Minibinder edits against a DUF5333 domain-containing protein

A lone tyrosine sat beside a hydrophobic strip in the largely helical, arginine-rich site on the target, a DUF5333 domain-containing protein from Pararhodobacter zhoushanensis. The binder had 64 residues and three helices. All structures and binding effects came from computation, not experiment.

Target: MSIKHAAFGAVVAATLGIAAPVQATSQEEINATLQADPQIWRDLFSLAVADEIRKNCETIEARTLRATGFVLGLYNEARSRGYSRQEIRAFQTADSTETRMRAEVMAYFAEHGVREGAPDTYCALGLSEIAAGSQAGELLRAR

Starting binder: SREKEIIDRIFYFLNEDGEFSLKELLELAEDAIEVGKENGEDDDEEALERVEEFIEELEEEISQ

Predicted complex (target, then binder):
Amino acid sequence: MSIKHAAFGAVVAATLGIAAPVQATSQEEINATLQADPQIWRDLFSLAVADEIRKNCETIEARTLRATGFVLGLYNEARSRGYSRQEIRAFQTADSTETRMRAEVMAYFAEHGVREGAPDTYCALGLSEIAAGSQAGELLRAR
Amino acid sequence: SREKEIIDRIFYFLNEDGEFSLKELLELAEDAIEVGKENGEDDDEEALERVEEFIEELEEEISQ
């Protein structure tokens, strides 16, 4: 028995009269679950791809109503899984979520010939996504 | 531009600093409809209907 563990945990547990609140799921577990959800993650990925294209290609813009409906639908989908607005916000802003999404988007762009600082390569991918009718392409239009 | 500002907020509304609010989301969705109509997107009836349905849901949630 470690004295530091026994003094820490045993003393707290030995006071048995304390009614600790029951926490069903930590935010870390919620984040991991949503990151592993194939529908949530694919939709978020498509949104991130579209966002990066529109920011780096002046001739491609978001379809305002489609993008809005897509984002609101994604939010509603997470709500339907039982998560609060605060839990969804914490998931979206979590460092692990942002780091993984950035890595996956960068890998996708590199695989498709996108080079940082070369807007024409973003425009080419954007036109390809639009022509293919991908989820990301459905959020975009060429001017 | 106003369009770019609204689109940026739509893409990142959950990441904005400060307290998230259903009223702010409702206002953003209403602004998106206005911009979409100015851009001729209101002929996309499916997209318009989807956003309008969410606005109704948000209004109900706000009124409690």

Each candidate was compared with its parent, the best design up to that point. The first combined Leu14→Gln, Ala32→Trp and Leu48→Trp, at positions touching target Gln92, Thr68 and Leu65, respectively. Predicted affinity was far lower. No reliable pose emerged, perhaps because the tryptophans crowded the interface.

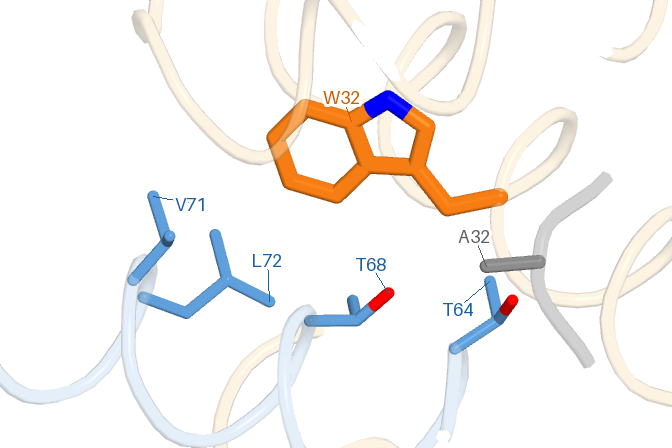
Ala32→Trp near target Thr68 and Val71, with the old side chain gray, the new orange and target residues blue. Here and below, any dashes link polar atoms that lie close in one sampled model; a bond that most other predictions lack is treated as absent in the text.

Phe11→Ile, Glu16→Lys and Leu25→Asn came next. Phe11, in the first helix, lay against target Leu47, Ala50, Asp51, Arg54 and Ala67; the others grazed target Arg89 and Leu72. The set was predicted to be harmless, and the parent stayed. Ile11 kept only target Asp51, but a new salt bridge from binder Asp17 to target Arg89 may have compensated.

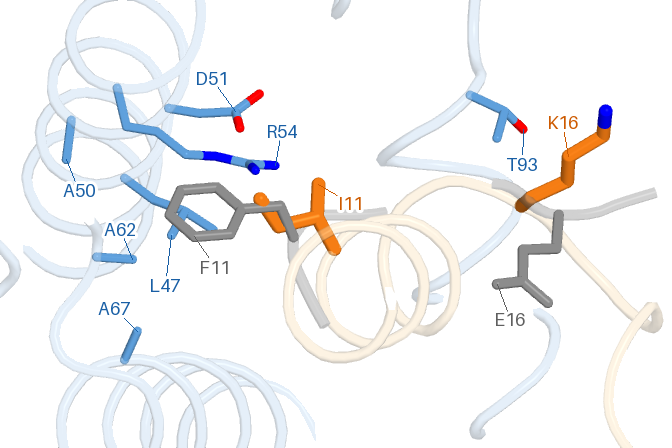
Phe11→Ile and Glu16→Lys with target Leu47, Asp51, Arg54 and Thr93.

Leu14→Ala shortened a first-helix side chain resting on target Gln92, while Glu19→Asp altered a loop residue skimming target Arg89. This candidate came out ahead in the prediction and became the parent. Ala14 packed on target Val71, and the backbones of binder residues 13 and 14 hydrogen-bonded to target Gln92, although binder Tyr12 lost its contacts. The smaller side chain probably let the helix settle closer.

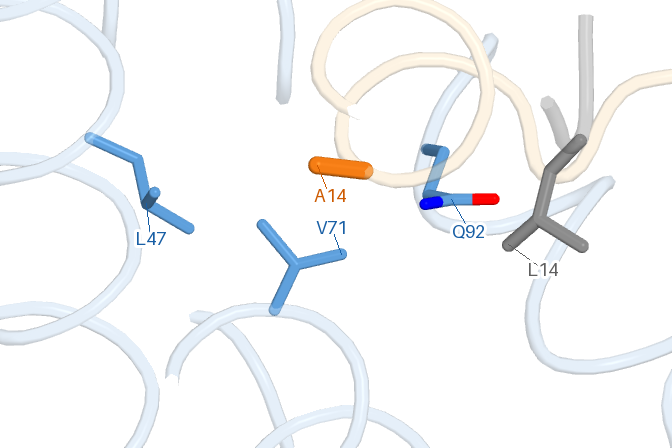
Leu14→Ala with target Leu47, Val71 and Gln92, the old binder overlaid on the new pose.

Phe11→Tyr added a hydroxyl to the ring beside target Leu47, accompanied by Leu22→Val and Asp42→Leu at marginal contacts with target Arg85 and Leu65. The result was expected to be a much weaker binder. It had no dependable pose, leaving the cause unexplained.

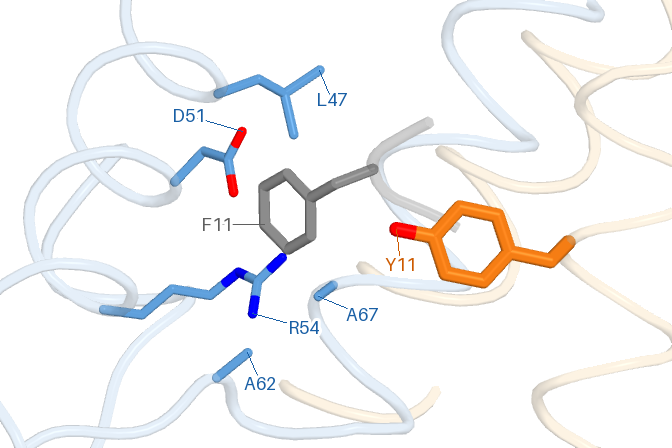
Phe11→Tyr overlaid on the parent's pose, with target Leu47, Asp51 and Arg54.

Ile10→Thr changed a first-helix residue lying on target Thr68 and Val71. With it came Glu16→Gly, in a loop brushing target Arg89, Gln92 and Thr93, and Leu25→Met, in the second helix near target Arg85. Predicted affinity increased, and all three edits passed into the new parent. Thr10 kept the packing and hydrogen-bonded to target Thr68, Gly16's backbone bonded to target Arg89, and Met25 packed on target Arg85. Any of these could have contributed.

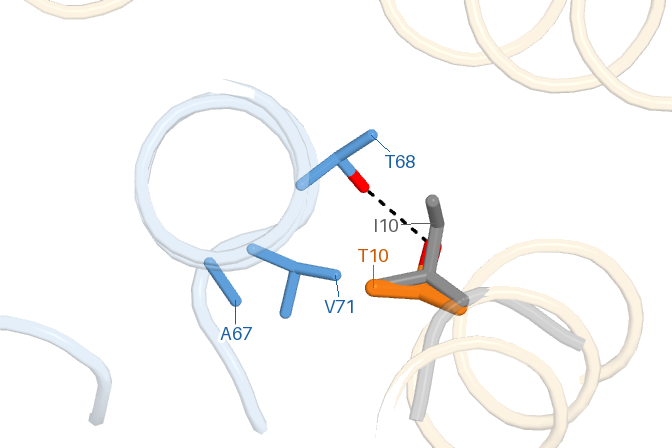
Ile10→Thr with target Ala67, Thr68 and Val71.

Phe11→Arg and Phe13→Ala replaced both first-helix phenylalanines, one on target Leu47, Asp51 and Arg54, the other on target Val71, Leu72 and Tyr75. The pair was predicted to be very harmful. Neither replacement made firm contact, suggesting that the rings had helped seat the helix.

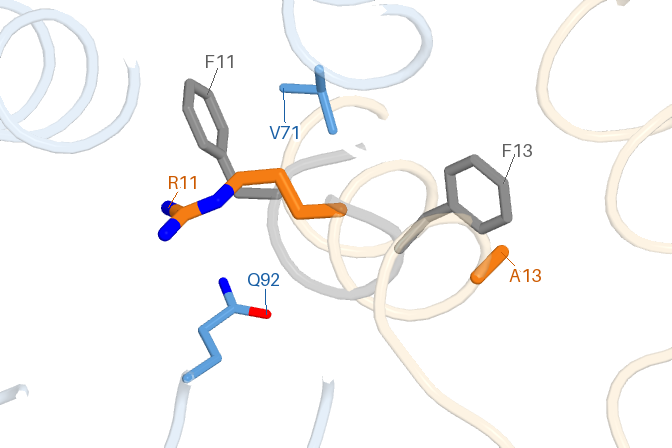
Phe11→Arg and Phe13→Ala with target Val71 and Gln92, the old binder overlaid on the new pose.

Phe11→Arg was also paired with Lys4→Trp, which replaced a positive charge near target Arg54. Predicted affinity decreased sharply. Trp4 packed on target Arg54, and Arg11 formed a salt bridge with target Asp51 but approached the like-charged target Lys55. Ion pairing apparently could not substitute for the ring's packing.

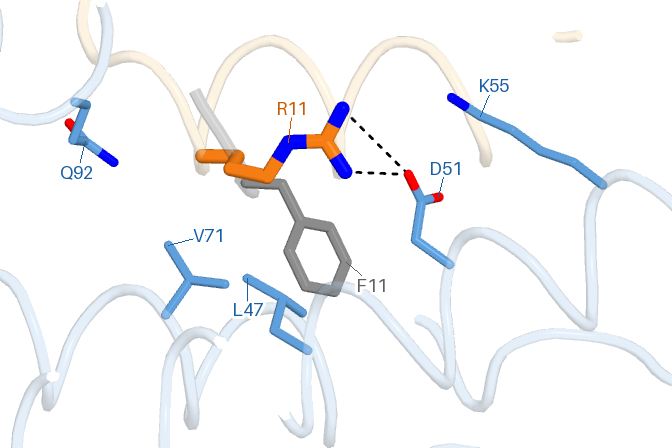
Phe11→Arg with target Leu47, Asp51 and Lys55, the old binder overlaid on the new pose.

Tyr12→Ala and Asp43→Lys altered residues without stable target contacts, while Gly18→Ala changed a loop residue whose backbone bonded to target Arg89. Predicted affinity was about the same, and the edits were not kept. Ala18 preserved the bond and the other two stayed clear, which probably explained the tolerance.

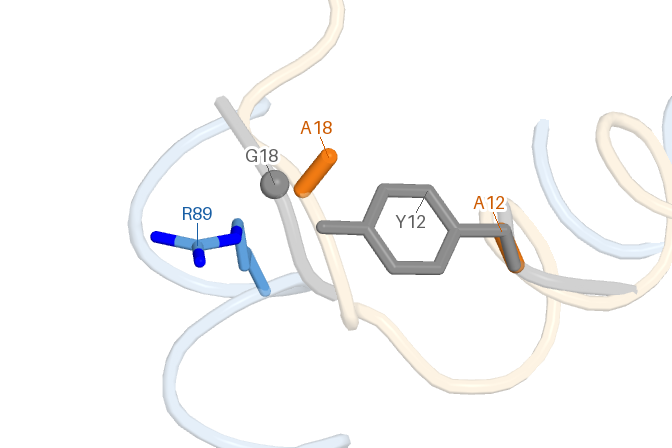
Gly18→Ala and Tyr12→Ala with target Arg89.

Asn15→Ser, Gly36→Arg and Asp44→Phe followed. Asn15 lightly touched target Asp51, Gln92 and Thr93, Gly36 grazed target Leu65, and the loop residue Asp44 formed salt bridges with target Arg63 and Arg66. The candidate came out far behind in the prediction. Arg36 packed on target Leu65, but Phe44 could not pair with the arginines, a likely cost.

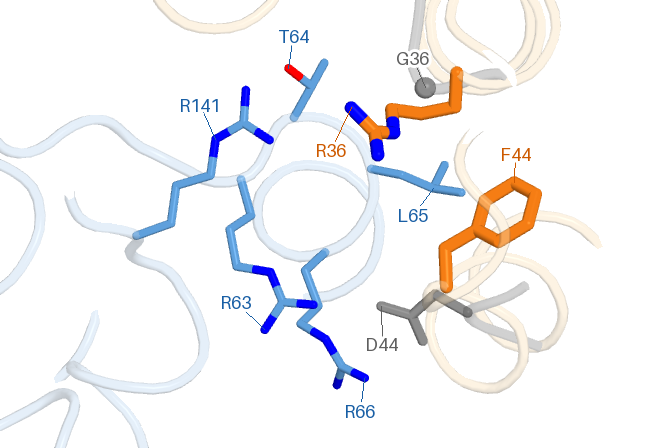
Asp44→Phe and Gly36→Arg with target Arg63, Leu65 and Arg66.

Lys4→Ala removed the charge near target Arg54, Ala14→Glu enlarged the residue against target Val71 and Gln92, and Glu61→Asp shortened the third-helix partner of target Arg79 and Arg85. Predicted affinity was much lower. None of the replacements held a contact. Glutamate was plausibly too large and polar beside the valine, and aspartate too short to reach the arginines.

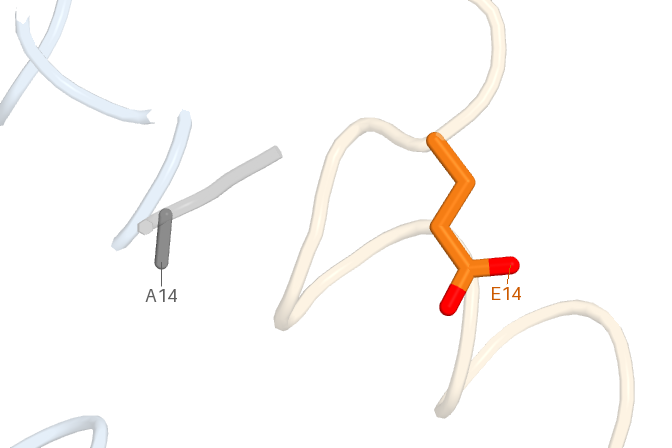
Ala14→Glu, the old binder overlaid on the new pose, with no target residue near enough to draw.

Phe11→Ala and Phe13→Ser removed the rings on target Leu47 and Tyr75, and Arg50→Asn shortened a third-helix residue lying on target Gly69 and Phe70. This was expected to be a far weaker binder. The pose shifted and those contacts vanished, probably because small side chains left the hydrophobic surface uncovered.

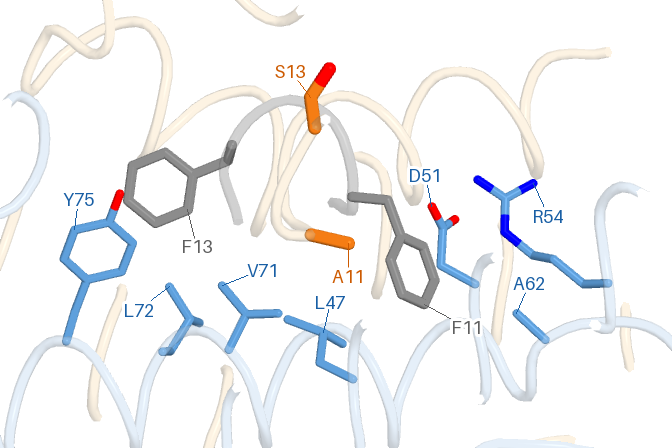
Phe11→Ala and Phe13→Ser with target Leu47, Arg54, Val71 and Tyr75.

Gly16→Pro changed the loop residue bonded to target Arg89, and Phe54→Ser the third-helix ring on target Leu72, Tyr75 and Asn76. Predicted affinity decreased steeply. Pro16 touched target Thr93 but lost the backbone bond. Ser54 hydrogen-bonded to target Asn76, yet both it and binder Phe13 were out of contact with target Tyr75, so lost aromatic packing may have mattered.

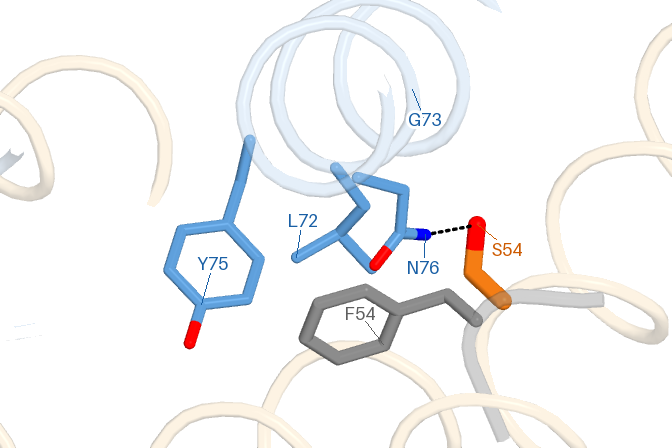
Phe54→Ser with target Leu72, Tyr75 and Asn76.

Ile7→Val trimmed a first-helix contact with target Arg54, Ala62 and Thr64, Asp44→Glu lengthened the partner of target Arg63 and Arg66, and Glu57→Tyr replaced a residue skimming target Asn76. The edits were predicted to be harmless but were not adopted. Val7 and Glu44 kept their partners, as similar chemistry would suggest. Tyr57 packed on target Arg79, which lost its salt bridge to binder Glu61.

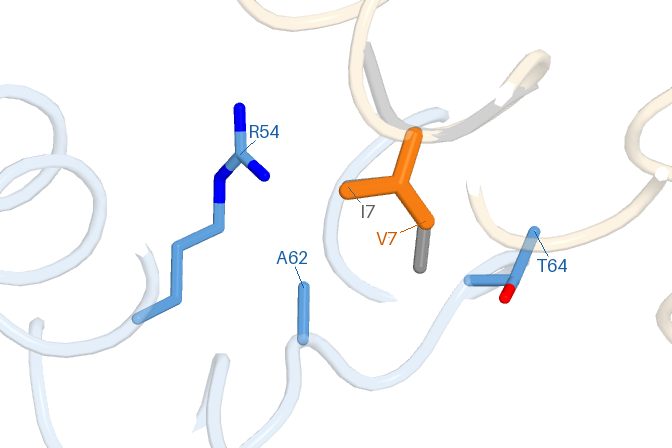
Ile7→Val with target Arg54, Ala62 and Thr64.

Asp8→Glu, Met25→Ile and Glu41→Asp affected, in order, a salt bridge to target Arg54, packing on target Arg85, and hydrogen bonds to the backbone of target Thr64 and Leu65. The candidate came out level in the prediction, so the parent remained. Glu8 kept its bridge, Ile25 moved to target Tyr75 and Asp41 paired with target Arg141, apparently an even trade.

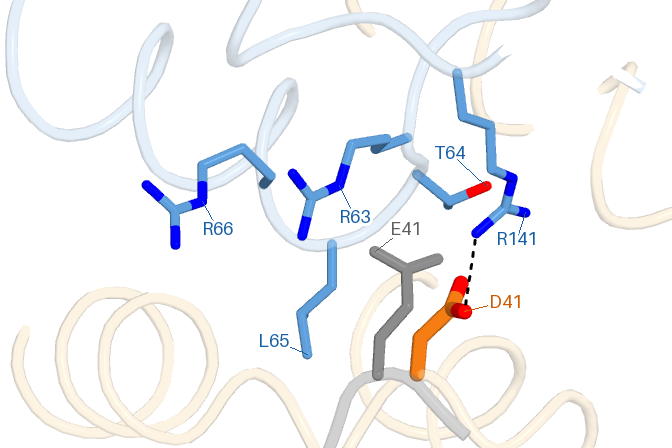
Glu41→Asp with target Thr64, Leu65 and Arg141.

Thr10→Ile restored the original residue at the hydrogen bond to target Thr68, alongside Glu53→Pro at a faint contact with target Asn76. Predicted affinity was lower. Ile10 still packed but could not make that bond. Proline may also have strained the third helix, so the cause remained uncertain.

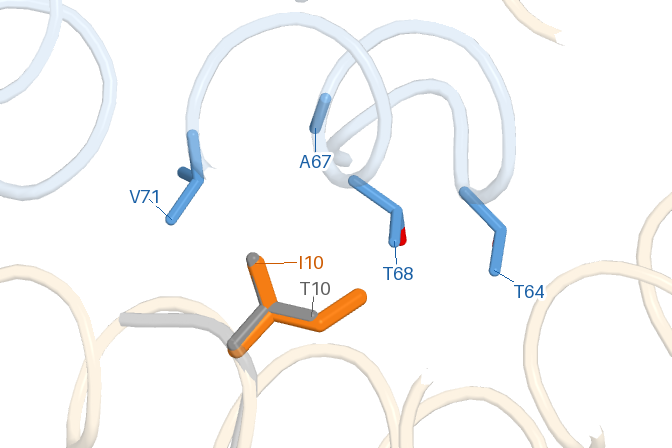
Thr10→Ile with target Thr68 and Val71.

Phe11→Leu replaced the ring on target Leu47, Asp51 and Arg54, together with Glu41→Asp beside target Thr64 and Leu65, and Leu48→Arg, which grazed target Leu65. The combination was predicted to be severely harmful. Leu11 kept the same partners and Asp41 again paired with target Arg141, so the contacts offered little explanation. Arg48 may have disturbed the binder's own packing.

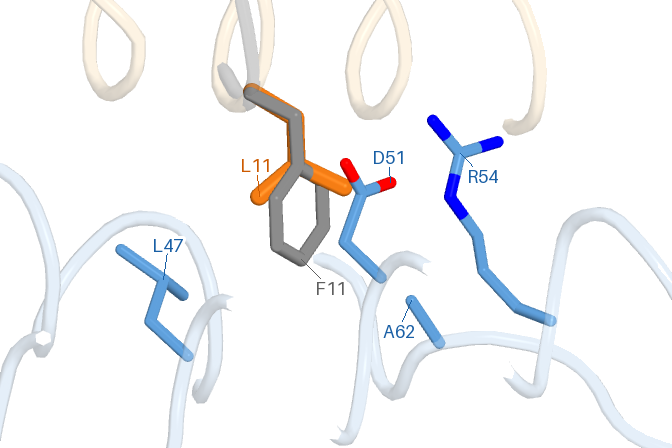
Phe11→Leu with target Leu47, Asp51 and Arg54.

Thr10→Trp, Gly16→Trp and Val35→Tyr put large rings at contacts with target Thr68, Arg89 and Thr64, respectively. The candidate came out well behind in the prediction. Both tryptophans retained hydrogen bonds and added packing, and Tyr35 stayed on target Thr64, but binder Glu3 lost target Thr64 and Arg141. The bulk may have displaced the start of the first helix.

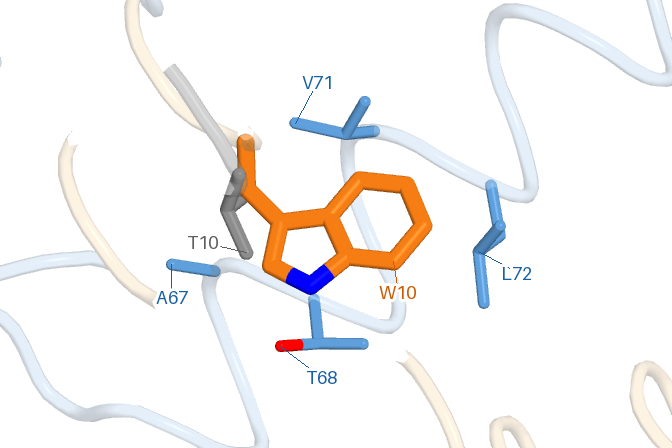
Thr10→Trp with target Thr68, Val71 and Leu72.

Thr10→Val removed the hydroxyl bonded to target Thr68, Phe13→Ile replaced the ring on target Val71, Leu72 and Tyr75, and Asn15→Ser altered a light contact near target Gln92. A weaker binder was expected from this set. Val10 lost the hydrogen bond and Ile13 no longer reached target Leu72 or Tyr75; either loss could have been responsible.

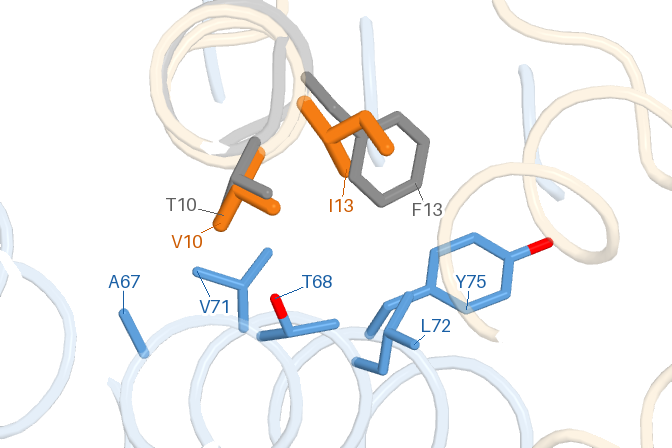
Phe13→Ile and Thr10→Val with target Thr68, Val71, Leu72 and Tyr75.

The best design carried Ile10→Thr, Leu14→Ala, Glu16→Gly, Glu19→Asp and Leu25→Met. Its interface was modelled with confidence, and its predicted affinity was far higher than the starting binder's.

Final binder: SREKEIIDRTFYFANGDGDFSLKEMLELAEDAIEVGKENGEDDDEEALERVEEFIEELEEEISQ

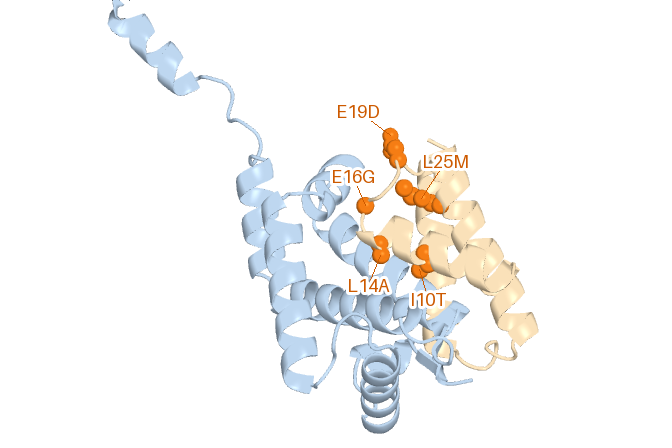
The final complex, with the target pale blue, the binder pale orange and side chains differing from the start as orange spheres.

Since edits always came in groups, each position's role was an inference. The predictions favored phenylalanines at binder positions 13 and 54, covering target Leu72 and Tyr75, and at 11, against target Leu47, Asp51 and Arg54, although isoleucine there was tolerated once. They favored small residues where the binder came close: threonine at 10 for target Thr68, alanine at 14 for target Val71 and Gln92, and glycine at 16 for target Arg89. Acidic side chains suited binder positions 8, 44 and 61, opposite the target's arginines, with either length tolerated at 8 and 44 and glutamate preferred at 61.

The predictions argued against replacing the phenylalanines with small or charged residues, adding bulk at the close contacts, removing the charge at binder position 44, or introducing proline at 16 or 53.